The target was the apoptosis inducing membrane protein from Pseudomonadota, possibly a single domain of it.

Target sequence: MAKYITLDTANDGNVHINTDQILYAETASSTAGDIYLSNGTHKLTVTGTGLTSGFAENVNTALVTAAETSWTNAAVAVSKDGGLVFTSIAIGTV

Starting antibody Fv, numbered sequentially along each chain: VH: QVQLQQSGDDLVKPGASVKLSCKASGYTFTNHSMDWIKQRPGQGLEWIGRILTLVGYAYYNEIFKGKATLTVDISSSTAYIQLSSLSSEDSAVYFCARRSSDGYALGYWGQGTSVTVSS VL: DIQMTQSPASLSASVGETVTITCRTSGDIDKELAWYQQKQGKSPQLLVYNANNLADGVPSRFSGSGSVTQYTLKISSLQPEDFGNYYCQHYYKLPLTFGGGTKVEIK

This is the structural model for those sequences.
């Protein structure tokens, strides 16, 4: 059963990420959050502002919520609590 | 305030192993990766690897695979590096470092641990 | 892997002089480059990140510039506390690599 988290970005829209593809989320800086992918070679970089206020925490909370959801195609929004702004998302190498 | 406190210096014999620690404070340990860097006496800096602290997955510089093993203990907010089959080339200062809050560069460094391998 | 060639390996300068250190990369690193200062017996300290951004608390006499494969650290009006070793480092992709270092000595 596929479960997703979503990131509502200003430039790239509401992006869905399959939770099975997420290895680790890191608050890289106030303007960058990294989501390391399970293939071990790529990451998603979320560009934004205020990310030191809780990027990794908010992603982790969304992942826990998605894991607790019953058998539906659940998509859990990553919270912007703490004043987070998501601007764009791009794939890159680790 | 972010602080990285490393274990004390070691004098060890060739062929032995050593495990060095880096205790983090002032931030949520599992929200940030930890890097390890080697510096031989009078030499430059070499990146050893990065550990993703929440999950214990590590990326290694190829030249340190088989030499270095990175681990964490989440409950104590401590990262470890174990160095195996020590030789004189392993005599160095070993640093732990975390990325800066303002960018991807390494902005927070431990004080370093000196490992001396003597015959 | 991205190779980092730092020059010069050493230089001598007097207090008040301006010095320039260069770092050349084997591939485009999109300005994902840092400069560190390391005084003898101490940990490296971040001076510049993203090629041209000064880290907090770093005096304005330090500045970074460059793009693509060529990057420069400039130290204007050298002070006694500026003598030591300087390293460039990229974080464009793993593995991270450092330049060979530049020792800045008092003339």

Every structure and outcome here is a computational prediction, not a laboratory measurement.

## Round 1: heavy 103

Heavy Gly103Asn was predicted to be strongly deleterious. This CDR-H3 glycine had only grazed target Ala28 and Ser29, yet with asparagine the complex could not be modelled reliably. The loop may need glycine's small size or backbone freedom here. The starting sequence remained the working design.

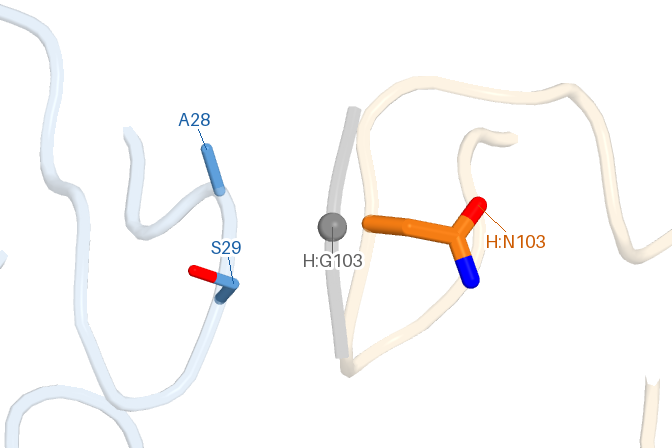
Heavy Gly103Asn near target Ala28 and Ser29, with the old side chain gray, the new one orange and target residues blue. Throughout, dashed lines are the polar contacts of just the one model drawn; only those that persist from model to model count as bonds in the text.

## Round 2: heavy 55 and 101

Heavy Val55Ala with Ser101Leu was computed to be highly unfavorable and was dropped. Val55 in CDR-H2 had rested against target Leu23, while Ser101 in CDR-H3 shared a backbone hydrogen bond with target Ser30. No dependable binding mode emerged, so reduced hydrophobic contact at 55 could not be separated from added bulk at 101.

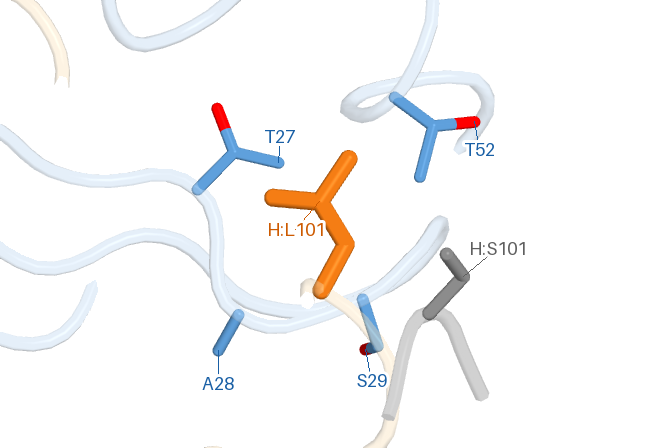
Heavy Ser101Leu with target Thr27, Ala28, Ser29 and Thr52.

## Round 3: heavy 102 and 105

With heavy Asp102Ser and Ala105Gly, the antibody was predicted to bind better, and both mutations entered the working design. The contacts did not explain the gain: position 102 brushed target Ser29 before and after, and 105 never consistently reached the target. Removing a charge or loosening CDR-H3 may have contributed.

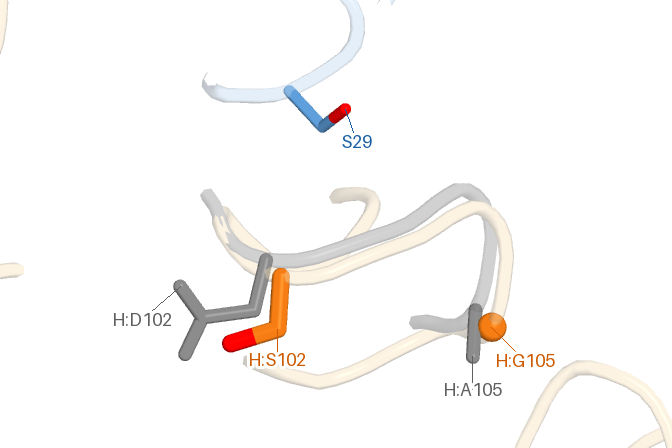
Heavy Asp102Ser and Ala105Gly with target Ser29.

## Round 4: heavy 100 and 101

The pairing of heavy Ser100Gly and Ser101Asp was expected to help and was carried forward. Asp101 preserved the backbone hydrogen bond to target Ser30 and gained packing against Thr52 in a target helix. Gly100, like the serine, lay lightly against target Ala28 and Ser29. The added contact, a more pliable loop or both could account for the improvement.

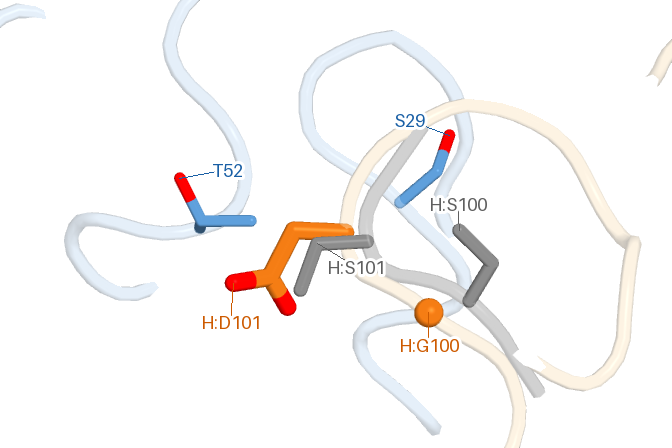
Heavy Ser101Asp and Ser100Gly with target Ser29 and Thr52.

## Round 5: heavy 31 and 104

Heavy Asn31Asp plus Tyr104Gln was predicted to bind much worse, and neither was kept. In the working design, Asn31 of CDR-H1 made a backbone hydrogen bond with target Thr27, packed against Ala56 and Glu57, and hydrogen-bonded to Glu57. Aspartate lost these contacts and set a negative charge beside that glutamate, a likely repulsion.

In CDR-H3, Tyr104 had covered target Ala28, Ala32 and Asp34 and hydrogen-bonded to Asp34, whereas glutamine retained only the Ala28 contact. Either mutation could have contributed.

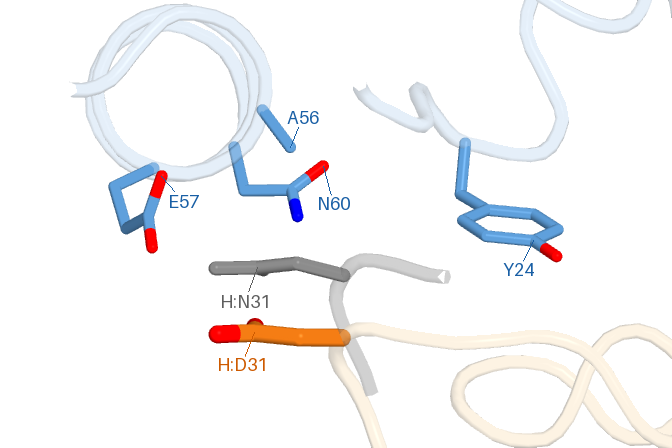
Heavy Asn31Asp with target Tyr24, Ala56, Glu57 and Asn60.

## Round 6: heavy 59 and 99

Combining heavy Tyr59Asn and Arg99Ile was expected to hurt severely, so the working design stood. Tyr59 in CDR-H2 had packed against target Tyr36, Gly40 and Val94 and hydrogen-bonded to the Gly40 backbone. Arg99 in CDR-H3, although near the like-charged target Lys43, had formed salt bridges with Glu26 and Asp34 and a hydrogen bond to Tyr36.

The variant could not be placed with confidence. Asparagine lacks the ring's reach and isoleucine cannot pair with acids, so both losses were plausible causes.

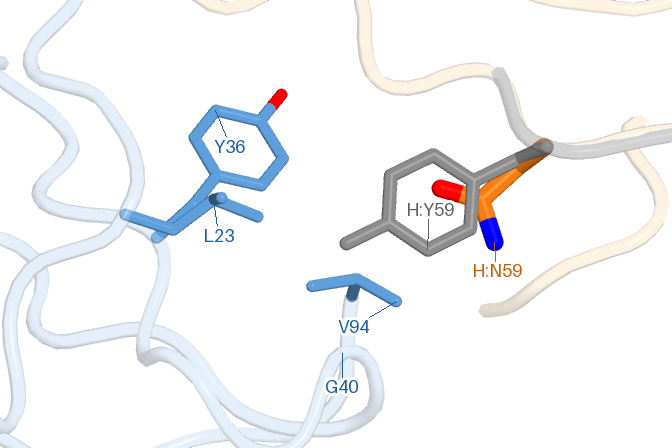
Heavy Tyr59Asn laid onto the earlier design's pose, with target Leu23, Tyr36, Gly40 and Val94.

## Round 7: heavy 99 and light 94

Heavy Arg99Tyr together with light Leu94Tyr was computed to be very unfavorable and was set aside. Tyrosine at 99 removed the positive partner of target Glu26 and Asp34. Light Leu94, in CDR-L3, had both packed against target Val94 and joined it in a backbone hydrogen bond. With no trustworthy model of the complex, the cost could not be apportioned.

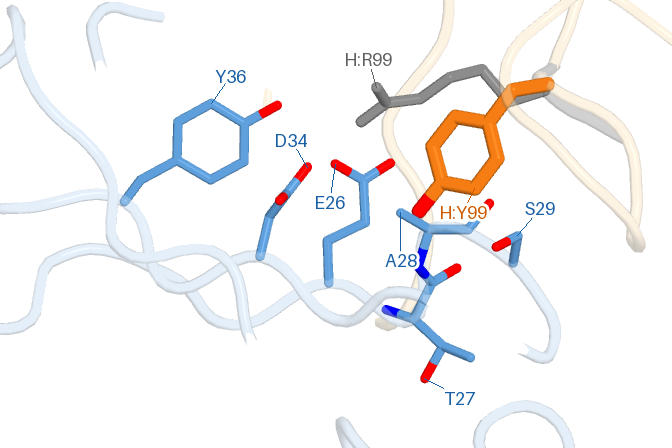
Heavy Arg99Tyr laid onto the earlier design's pose, with target Glu26, Thr27, Ala28, Ser29, Asp34 and Tyr36.

## Round 8: heavy 31 and 100

Heavy Asn31Gln and Gly100Ala were jointly predicted to be markedly deleterious and were not retained. Locally, little changed: Gln31 reproduced asparagine's contacts, and Ala100 still skimmed target Ala28, though no longer Ser29.

Elsewhere, hydrogen bonds vanished between the heavy Ser33 backbone and target Tyr24, heavy Arg50 and target Tyr36, and heavy Tyr59 and the target Gly40 backbone. These conservative mutations may have shifted how the loops sat on the target.

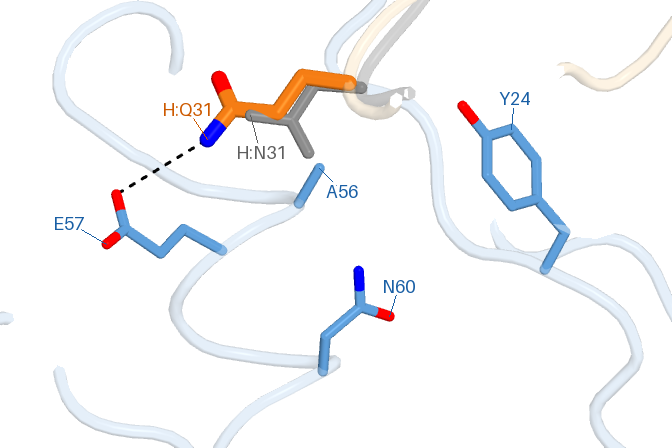
Heavy Asn31Gln with target Tyr24, Ala56, Glu57 and Asn60.

## Round 9: heavy 33 and 57

The variant carrying heavy Ser33Gly and Tyr57Arg was predicted to bind far worse and was discarded. Ser33 in CDR-H1 had hydrogen-bonded to target Tyr24 and Glu26 through its backbone, and to Glu26 through its hydroxyl. Tyr57 in CDR-H2 had leaned on target Leu23. The new complex was too uncertain to interpret, but losing the hydroxyl and putting a charge beside leucine could each be costly.

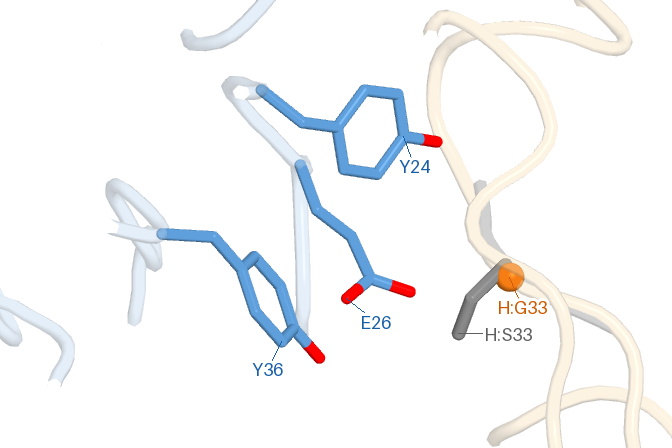
Heavy Ser33Gly laid onto the earlier design's pose, with target Tyr24, Glu26 and Tyr36.

## Round 10: heavy 55 and 103

Heavy Val55Trp with Gly103Ser was expected to hurt badly, leaving the working design unchanged. No reliable arrangement was found. Tryptophan may have been too large for valine's place against target Leu23, while serine, like asparagine earlier, may have constrained the loop beside target Ala28 and Ser29.

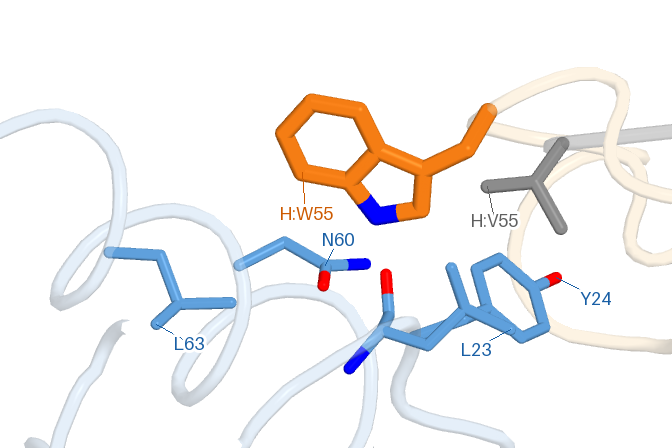
Heavy Val55Trp with target Leu23, Tyr24, Asn60 and Leu63.

## Round 11: heavy 28 and 52

For heavy Thr28Gly plus Leu52Val, the computed effect was strongly unfavorable, and both were dropped. Thr28 in CDR-H1 had only marginal contact with target Glu57, whereas Leu52 in CDR-H2 nestled against target Leu23, Tyr24 and Tyr36. Shortening the leucine seemed the likelier cause, but the mutations were paired and the binding mode was unresolved.

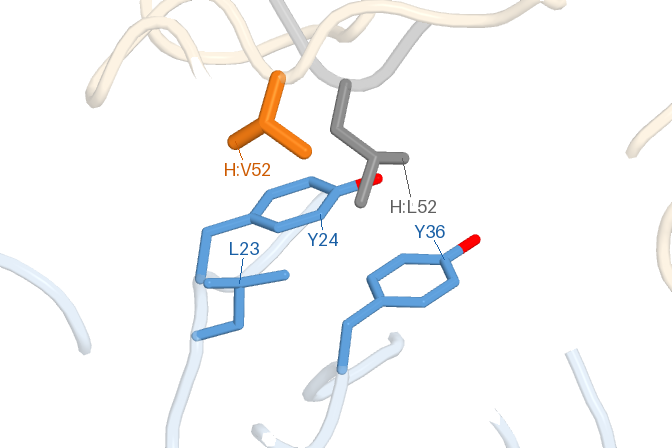
Heavy Leu52Val with target Leu23, Tyr24 and Tyr36.

## Round 12: heavy 99 and light 31

Heavy Arg99Val and light Lys31Asp were predicted to be highly deleterious together and were not adopted. Light Lys31, in CDR-L1, had no persistent target contact, while valine at heavy 99 could not replace the salt bridges to target Glu26 and Asp34. As with isoleucine and tyrosine there, no credible complex formed in the modelling, suggesting that the positive charge mattered.

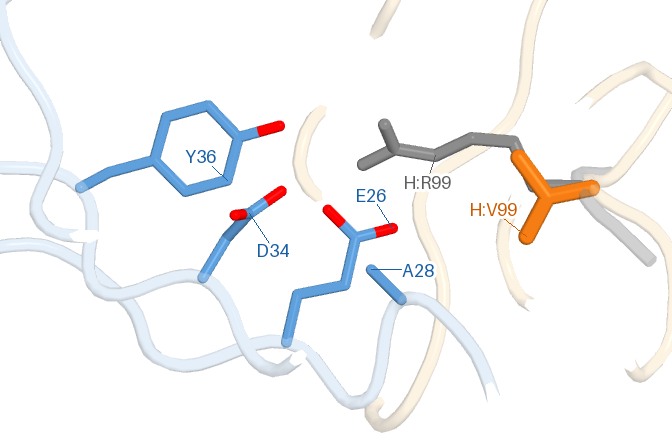
Heavy Arg99Val laid onto the earlier design's pose, with target Glu26, Ala28, Asp34 and Tyr36.

## Round 13: heavy 52

Heavy Leu52Trp was predicted to bind much worse and was rejected. This mutation alone left the antibody without a well-defined position on the target. Considered alongside valine, it suggested that the patch formed by target Leu23, Tyr24 and Tyr36 suits leucine's particular size and shape.

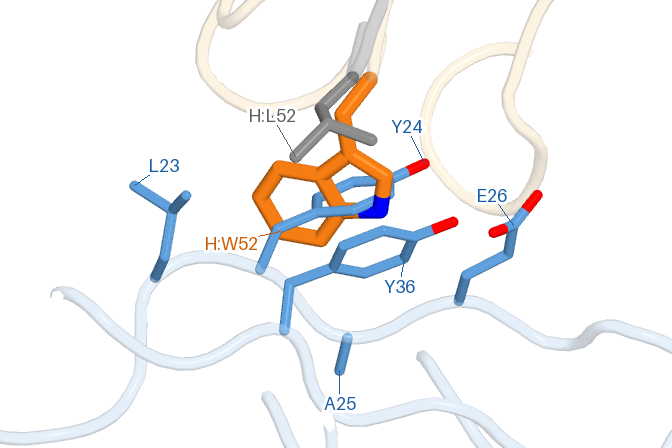
Heavy Leu52Trp with target Leu23, Tyr24, Ala25, Glu26 and Tyr36.

## Round 14: heavy 104

Heavy Tyr104Gly was predicted to be beneficial and joined the working design. Glycine gave up all of tyrosine's contacts with target Ala28, Ala32 and Asp34, and heavy Arg99 lost its hydrogen bond to target Tyr36. Such losses did not explain the gain. Perhaps removing the side chain let CDR-H3 settle more comfortably, which glutamine might not have allowed; the round 5 result could also have reflected Asn31Asp.

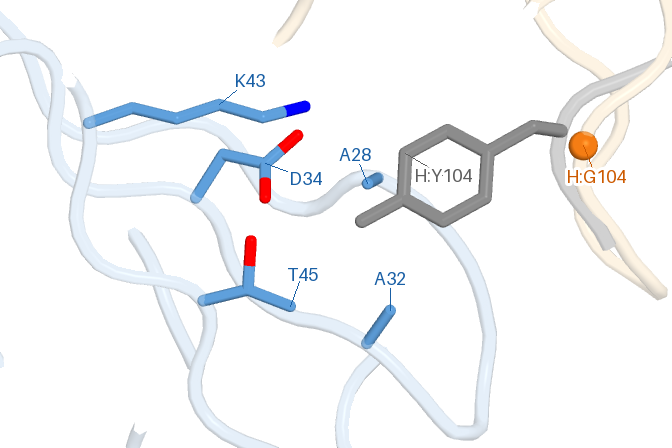
Heavy Tyr104Gly with target Ala28, Ala32, Asp34, Lys43 and Thr45.

## Round 15: light 94

On its own, light Leu94Tyr was computed to be very unfavorable and was not kept. The modelled complex became unreliable, possibly because the larger ring disrupted leucine's close packing and backbone pairing with target Val94. This mutation might therefore have been enough to explain round 7, even without the loss of heavy Arg99.

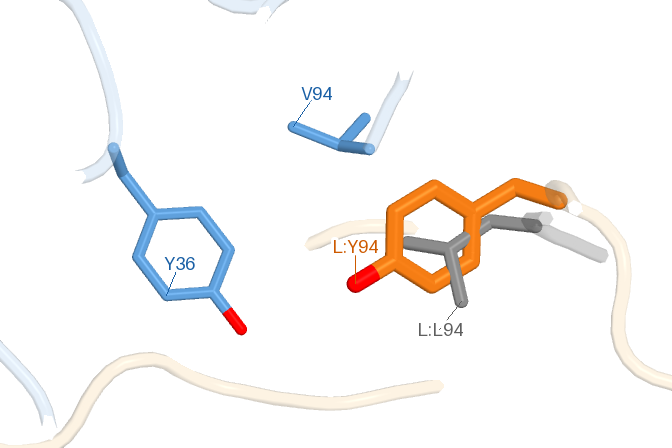
Light Leu94Tyr laid onto the earlier design's pose, with target Tyr36 and Val94.

## Round 16: heavy 55 and 101

Heavy Val55Ala with Asp101Tyr was expected to hurt greatly, and the working design stayed as it was. Ala55 scarcely reached target Leu23. Tyr101 still packed against target Thr52 but lost the backbone hydrogen bond to Ser30. Heavy Asn31 and His32 also lost their hold on target Thr27, suggesting that the disturbance spread to CDR-H1. As in round 2, neither position was tested separately.

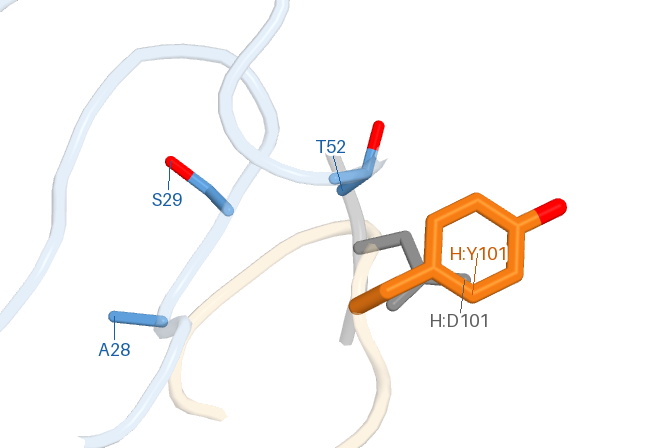
Heavy Asp101Tyr with target Ala28, Ser29 and Thr52.

## The resulting design

The best design came from round 14 and carried heavy Ser100Gly, Ser101Asp, Asp102Ser, Tyr104Gly and Ala105Gly, all in CDR-H3. It was predicted to bind far better than the start, with a confidently modelled interface.

Final sequence: VH: QVQLQQSGDDLVKPGASVKLSCKASGYTFTNHSMDWIKQRPGQGLEWIGRILTLVGYAYYNEIFKGKATLTVDISSSTAYIQLSSLSSEDSAVYFCARRGDSGGGLGYWGQGTSVTVSS VL: DIQMTQSPASLSASVGETVTITCRTSGDIDKELAWYQQKQGKSPQLLVYNANNLADGVPSRFSGSGSVTQYTLKISSLQPEDFGNYYCQHYYKLPLTFGGGTKVEIK

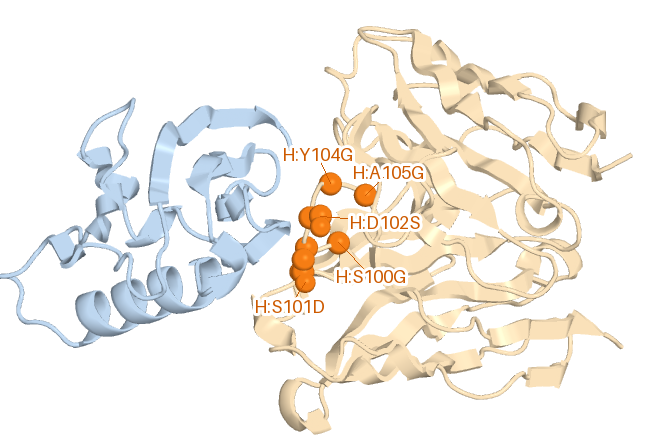
The whole final complex, with the target pale blue, the binder pale orange and side chains differing from the start as orange spheres.

## What the predictions favor

The predictions favor keeping heavy residues 30 to 33 hydrogen-bonded along the target strand at Tyr24, Glu26 and Thr27, with a neutral Asn31 facing Glu57 and the Ser33 hydroxyl meeting Glu26. In CDR-H2, they favor hydrophobic and aromatic side chains fitted around target Leu23, Tyr24 and Tyr36: Leu52, Leu54, Val55, Tyr57 and Tyr59, supported by hydrogen bonds from Arg50 and Thr53. Heavy Arg99 supplies the positive charge for target Glu26 and Asp34, and light Leu94 fits against target Val94.

Beyond Arg99, the predictions favor a small, glycine-rich CDR-H3, with Asp101 contacting target Ser30 and Thr52. The clearest things to avoid, each tested alone, are tryptophan at heavy 52, asparagine at heavy 103 and tyrosine at light 94. Paired mutations give less certain warnings against an acid at heavy 31, an uncharged residue at heavy 99, resizing heavy Val55 and large hydrophobic side chains at heavy 101.